Shaping a Nanobody Against D-alanine--poly(phosphoribitol) Ligase Subunit 2

A methionine, long, flexible and nonpolar, marks this site on bacterial D-alanine--poly(phosphoribitol) ligase subunit 2. It lies on a largely helical surface where hydrophobic side chains mingle with acidic ones. Nothing here is measured in a laboratory: every structure and every outcome is computed.

The target sequence is: MTQLDRTYSQISEFVSRAFPLAKQREIGPDDSLFDNGIIDSMGTLEVIQFLEDEFGIEVSDEEMVDDHFESINRIARLVNSKLPDGLRDGQ

The starting nanobody is: QVQLQESGGGLVQAGGSLRLSCAASGSSLSTYNMGWYRQAPGKQRELVAVILTKYIGYADSVKGRFTISRDNAKNTVYLQMDSLRPEDTAVYYCNAVNRGPDYEEYWGQGTQVTVSS

Backbone model:
Amino acid sequence: MTQLDRTYSQISEFVSRAFPLAKQREIGPDDSLFDNGIIDSMGTLEVIQFLEDEFGIEVSDEEMVDDHFESINRIARLVNSKLPDGLRDGQ
Amino acid sequence: QVQLQESGGGLVQAGGSLRLSCAASGSSLSTYNMGWYRQAPGKQRELVAVILTKYIGYADSVKGRFTISRDNAKNTVYLQMDSLRPEDTAVYYCNAVNRGPDYEEYWGQGTQVTVSS
């Protein structure tokens, strides 16, 4: 199981638990979290807090306003891009 | 199980200041993500400010003028509003969210802020 797969799984589990509509609507990896009403602006900050706590990364102000949080896959790619190269590539 | 009570609203002249309070009963706010929202007549409710465990965030329209803070000993969240403008006129609502295993979300009844020119 690659690090990206582990990253995706951790984010997906959090979103399903923390935002009940995500599980109810069976949100897939590329489905829009905003268009499906899963996450709003406060929810985006809560996701960011989870990511920094869980993965030990920092999300910049510029990254917070980008499309990085549109879907679970996009969030996973953002996180993976911030992990050390060996973790990101070697698994 | 959590009840939120806003206070501190009122009428103020443009350029003035107000401090809103959101006092909680029923449970400690220390584990909740807290926010202030506002709704002007004919408009949708919009986020103004949030205070999480690690983060504070502001809407662009209020950055530099508004400050959110938390006093866990008093179980209260504040919104200090400085340099008020007529477009800040709205009902302001306090919100508390816990996204743990048992999702919880609570809203206050709102407090009116009116900024006259």

Residues are numbered sequentially along each chain, not by an antibody scheme. The target's methionine is Met42, which initially meets the binder's Val50. The rest of the binder's CDR2 loop lies along the helix from Leu45 to Asp53, while Asn33 of CDR1 and Arg99 of CDR3 engage the target's Glu46. Every edit is to the binder, and each design is compared with the best so far, called the incumbent.

1. The pair p.Val50Phe/p.Tyr55Val, compared with the incumbent, is predicted to reduce affinity. In CDR2, Val50 rests against the target's Met42, while Tyr55 contacts Ile48, Gln49 and Met64 and hydrogen-bonds to Glu52. Valine lacks tyrosine's reach and hydroxyl, and phenylalanine may crowd Met42, but the variant has no reliable placement and neither edit can be singled out.

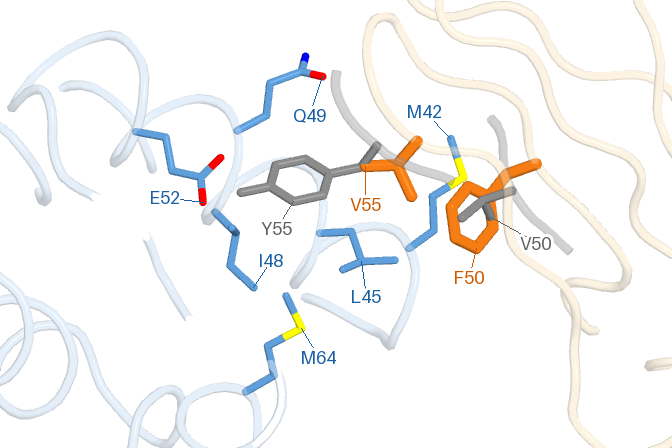
The p.Val50Phe/p.Tyr55Val edits near Met42, Ile48, Glu52 and Met64, with old side chains gray, new ones orange and target residues blue. These views use one predicted model apiece and draw its polar contacts as dashes; the text counts only contacts that most of the models share.

2. As a variant of the incumbent, p.Lys54Val is a weaker predicted binder. Lys54 in CDR2 forms a salt bridge with the target's Asp53 and a backbone hydrogen bond to Gln49. The variant cannot be positioned with confidence, plausibly because valine offers this acidic patch no positive charge.

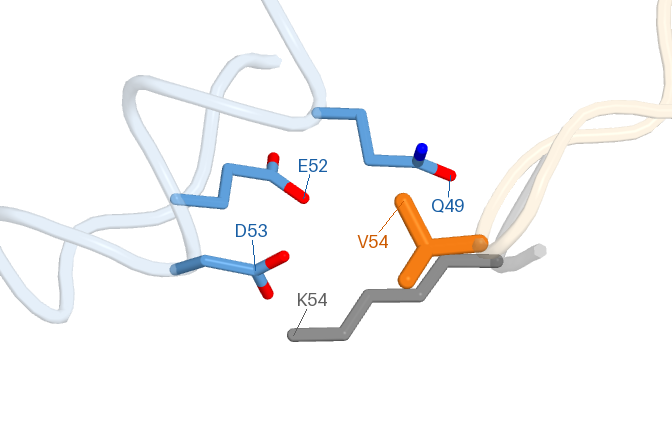
The p.Lys54Val variant laid onto the earlier pose, with target residues Gln49, Glu52 and Asp53.

3. The binder bearing p.Gly57Leu/p.Gly100Thr is expected to hold the target better than the incumbent. In CDR2, Gly57 only grazes the target's Leu45, whereas leucine reaches Ser41, Met42 and Leu45. In CDR3, Thr100 trades glycine's faint contact with Arg17 for packing against Phe14, and neighbouring Pro101 gains a backbone hydrogen bond to Arg17. Both new side chains probably fill vacant space, though their contributions cannot be separated. Both are carried forward.

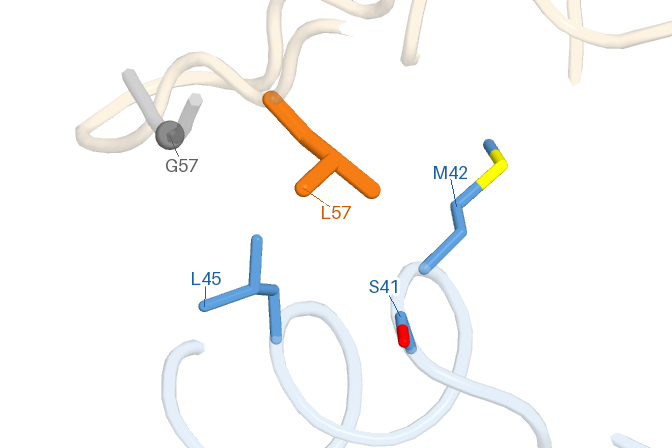
The p.Gly57Leu edit beside target residues Ser41, Met42 and Leu45.

4. With p.Arg99Ile, the modelled binder falls far short of the incumbent. Arg99 lies across the target's Ala18 and Phe19, hydrogen-bonds to the Ala18 backbone and pairs with Glu46. No dependable complex emerges with isoleucine, which may be too short, and too lacking in polar groups, to span this surface.

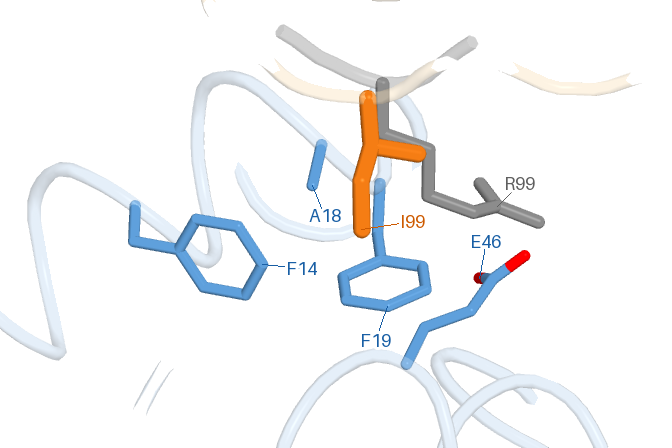
The p.Arg99Ile edit with target residues Ala18, Phe19 and Glu46.

5. The computed effect of p.Tyr103Trp on binding, judged against the incumbent, is a reduction. Tyr103 in CDR3 leans on the target's Pro20, while tryptophan merely brushes Arg17 and Ala18. The larger ring apparently gives up a useful contact without finding an equivalent.

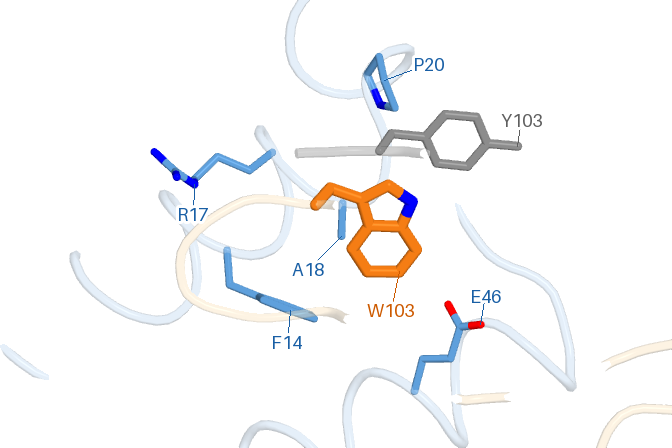
The p.Tyr103Trp edit near target residues Arg17, Ala18 and Pro20.

6. The interaction made by the p.Arg99Tyr variant is predicted to gain strength over the incumbent. Tyrosine forfeits the salt bridge to the target's Glu46 but still contacts Ala18, Phe19 and Glu46, extends to Met42 and Gly43, and moves its hydrogen bond to the Gly43 backbone. The binder's Asn33 and Val97 also close onto Met42, although Leu57 leaves it and Ser41. Reach and a hydrogen-bond donor, which arginine and tyrosine share and isoleucine lacks, seem to matter more than charge. Tyr99 is retained.

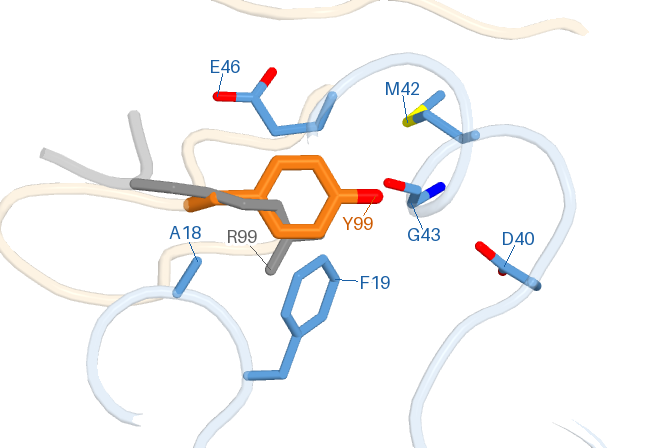
The p.Arg99Tyr edit among target residues Ala18, Phe19, Met42, Gly43 and Glu46.

7. The edit p.Pro101Lys, compared with the incumbent, is predicted to reduce affinity sharply. Pro101 now makes only a glancing contact with the target's Arg17, too little to explain why the variant has no trustworthy pose. Proline may brace CDR3, or lysine may be repelled by the arginine.

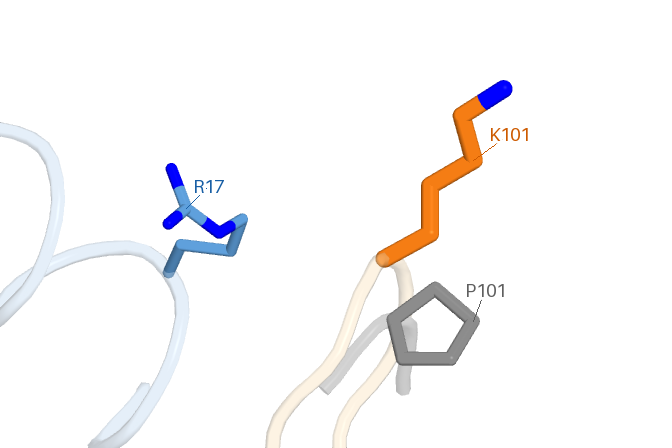
The p.Pro101Lys edit beside the target's Arg17.

8. As a variant of the incumbent, p.Leu57Lys is a much weaker binder in the prediction. Leu57 sits against the target's Leu45, and with lysine the placement becomes uncertain. A charged group probably suits this nonpolar contact poorly.

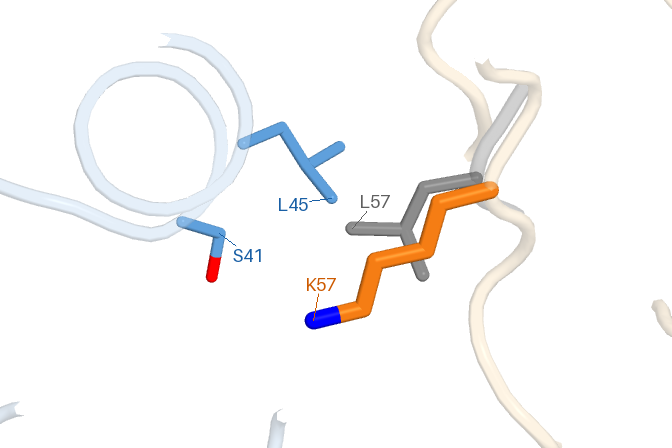
The p.Leu57Lys edit with target residues Ser41 and Leu45.

9. The binder bearing p.Gly35Glu/p.Leu57Ile is expected to hold the target far less well than the incumbent. Gly35 in CDR1 lies just within reach of the target's Met42, and glutamate there brings negative charge close to Glu46. Ile57 keeps Leu45 and adds Met42, but the binder shifts. Despite some new contacts, its Asn33 and Val50 leave Met42, and Asn33 loses its hydrogen bond to Glu46. Repulsion is a plausible cause, though the edits are not separated.

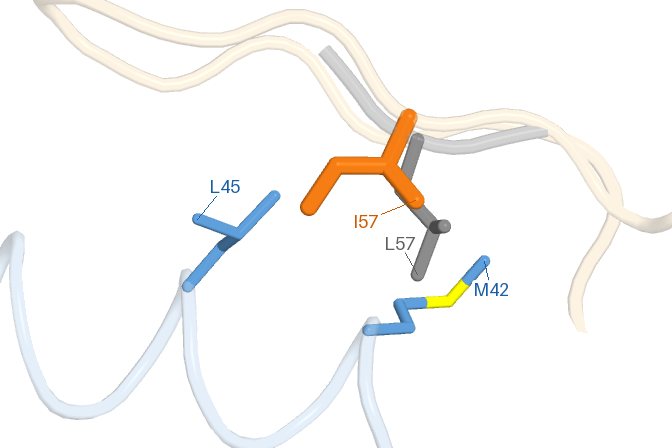
The p.Leu57Ile edit near Met42 and Leu45, with the old binder laid onto the new pose.

10. With p.Tyr55Trp, the binder is computed to underperform the incumbent by a wide margin. Tryptophan keeps tyrosine's contacts with the target's Leu45, Ile48 and Met64 and still hydrogen-bonds to Glu52, but both it and Lys54 lose their packing against Gln49. So small a change hardly explains so large a drop; the bulkier ring may fit less comfortably.

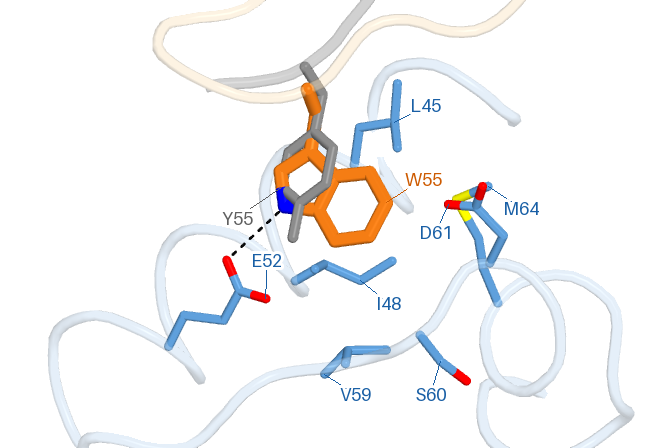
The p.Tyr55Trp edit among target residues Leu45, Ile48, Glu52 and Met64.

11. The predicted effect of p.Asn33Lys/p.Tyr55Leu on binding is a large reduction from the incumbent, with no credible docked arrangement. Asn33 touches the target's Met42 and hydrogen-bonds to Glu46, a space that lysine may overfill despite its complementary charge. Leucine at 55 cannot supply tyrosine's hydrogen bond to Glu52. Either edit could be responsible.

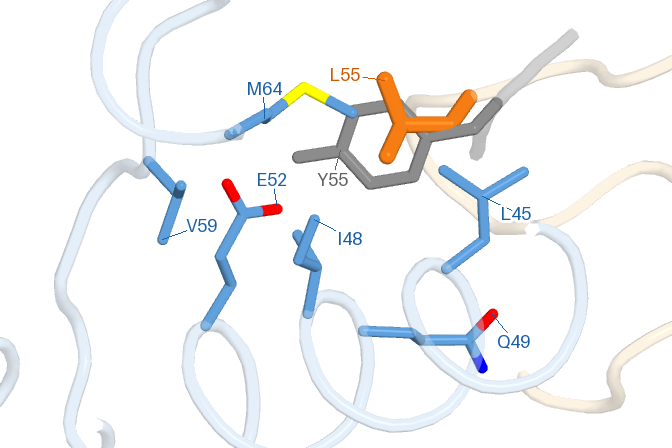
The p.Tyr55Leu edit with target residues Leu45, Ile48, Gln49, Glu52 and Met64.

12. The interaction made by the p.Leu52Ile variant loses strength against the incumbent in the model. Both isomers contact the target's Leu45 and Gln49 from CDR2, but with isoleucine the adjacent Thr53 loses its backbone hydrogen bond to Gln49. Branching nearer the main chain may nudge the loop out of position.

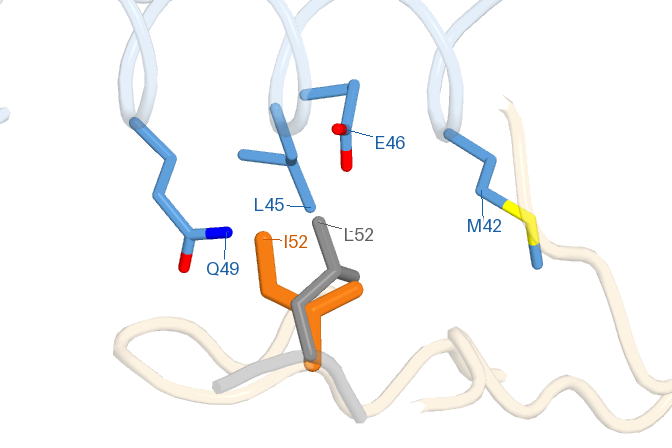
The p.Leu52Ile edit near target residues Leu45, Glu46 and Gln49.

13. The edit p.Asn33Thr, compared with the incumbent, is predicted to lower affinity. Threonine preserves the hydrogen bond to the target's Glu46 and lies against that residue, but gives up Met42. The binder's Val97 and Tyr99 also part from Met42, and Lys54 stops packing against Gln49. A new contact between Tyr103 and the target's Ala18 apparently cannot offset the looser enclosure of the methionine.

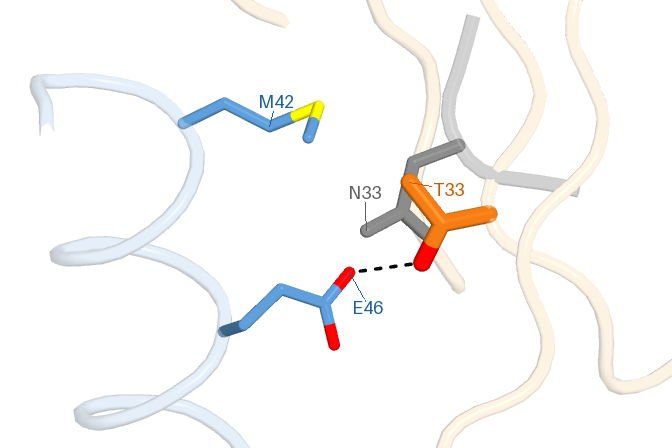
The p.Asn33Thr edit with target residues Met42 and Glu46.

14. As a variant of the incumbent, p.Leu57Ile/p.Tyr103Gly is a far weaker predicted binder, and its position is unresolved. Isoleucine reshapes the side chain facing the target's Leu45, while glycine removes the ring that meets Pro20 and may loosen CDR3. Since Ile57 has appeared only alongside another edit, its own effect is unknown.

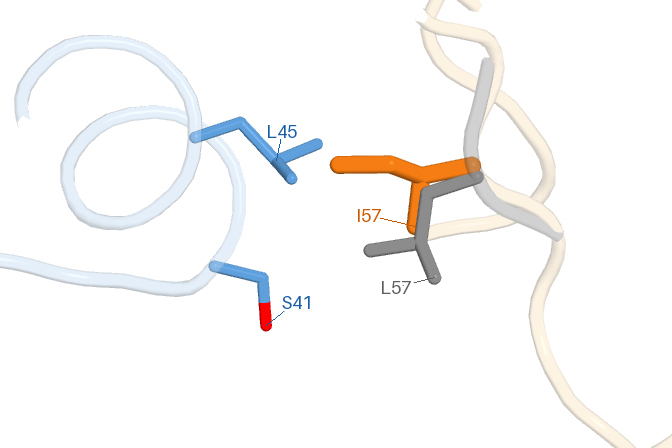
The p.Leu57Ile edit near Ser41 and Leu45, with the variant laid onto the earlier pose.

15. The binder bearing p.Leu52Ile/p.Tyr99Asn is expected to hold the target much less well than the incumbent, and finds no convincing pose. Ile52, which replaces the leucine facing the target's Leu45 and Gln49, causes a smaller loss alone in design 12. Asparagine therefore probably adds to the damage: it can donate hydrogen bonds but lacks the reach to cover Ala18, Phe19 and Met42 as tyrosine does.

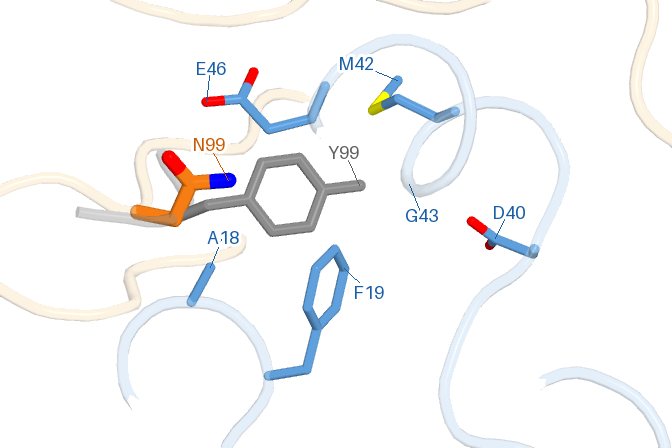
The p.Tyr99Asn edit near Phe19, Met42, Gly43 and Glu46, with the variant laid onto the earlier pose.

16. With p.Lys54Gly, the modelled binder performs far below the incumbent and cannot be reliably placed. Lys54 by now lies against the target's Gln49, bonds to it through the backbone, and forms salt bridges with Glu52 and Asp53. Glycine, like valine earlier, removes the charge, which suggests that these ion pairs matter. It may also make CDR2 too flexible.

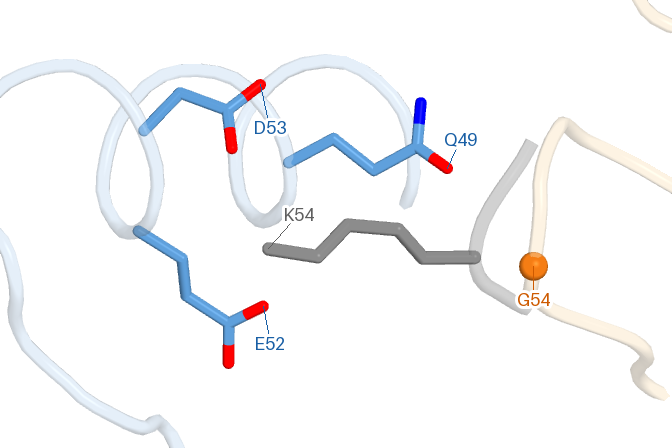
The p.Lys54Gly variant laid onto the earlier pose, with target residues Gln49, Glu52 and Asp53.

17. The predicted effect of p.Thr53Phe on binding, judged against the incumbent, is an improvement. This CDR2 position exchanges a backbone hydrogen bond to the target's Gln49 for packing against it. The binder's Lys54 releases Gln49 and Asp53, but Val50 gains Ser41 and Leu45, and Asn33 adds a hydrogen bond to the Met42 backbone. The benefit may come as much from this resettling as from the ring itself. Phe53 is kept.

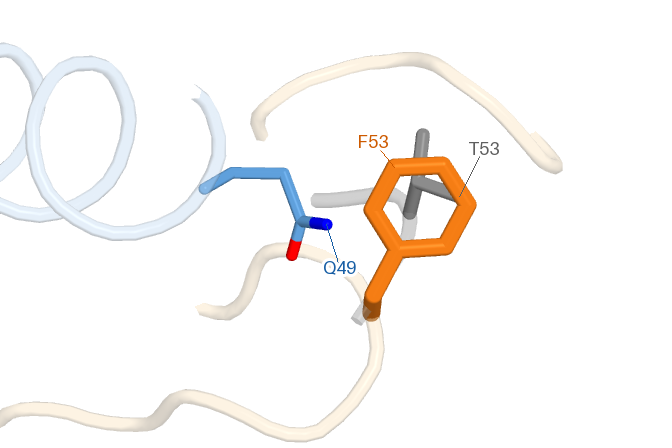
The p.Thr53Phe edit beside the target's Gln49.

Design 17 is the best overall. It carries p.Thr53Phe/p.Gly57Leu/p.Arg99Tyr/p.Gly100Thr, has a confidently modelled interface, and is predicted to bind far better than the starting nanobody.

Its sequence is: QVQLQESGGGLVQAGGSLRLSCAASGSSLSTYNMGWYRQAPGKQRELVAVILFKYILYADSVKGRFTISRDNAKNTVYLQMDSLRPEDTAVYYCNAVNYTPDYEEYWGQGTQVTVSS

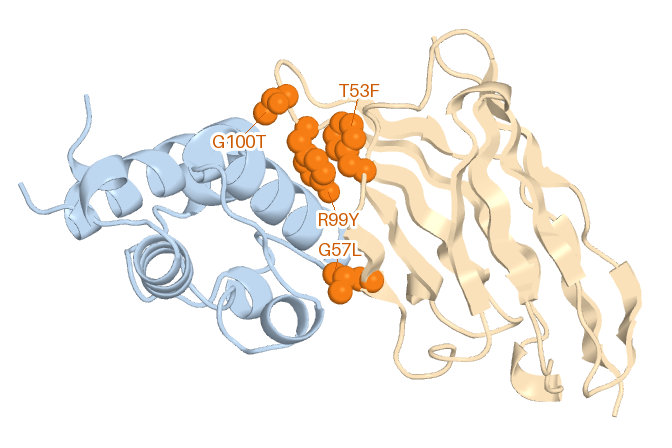
The final complex, with the target pale blue, the binder pale orange and the side chains that differ from the start as orange spheres.

The predictions favor a binder that encloses the target's Met42, here with Asn33, Val50, Val97 and Tyr99. Asparagine suits position 33, where it also hydrogen-bonds to Glu46, and position 99 prefers a long aromatic side chain that reaches Phe19. Along the target's helix, the preference is for leucines at binder positions 52 and 57 against Leu45, phenylalanine at 53 against Gln49, and tyrosine at 55, which covers Ile48 and Met64 while bonding to Glu52. Position 54 appears to need a positive charge for the acidic patch, finally pairing with Glu52 and Glu58. In CDR3, Thr100 ends up against the target's Arg17 and Ala18, and Pro101 and Tyr103 are best retained.

The same predictions disfavor lysine at 57 or 101, shorter side chains at 99, isoleucine at 52, threonine at 33 and tryptophan at 55 or 103. On less direct evidence, they also argue against placing an acidic residue near the target's Glu46.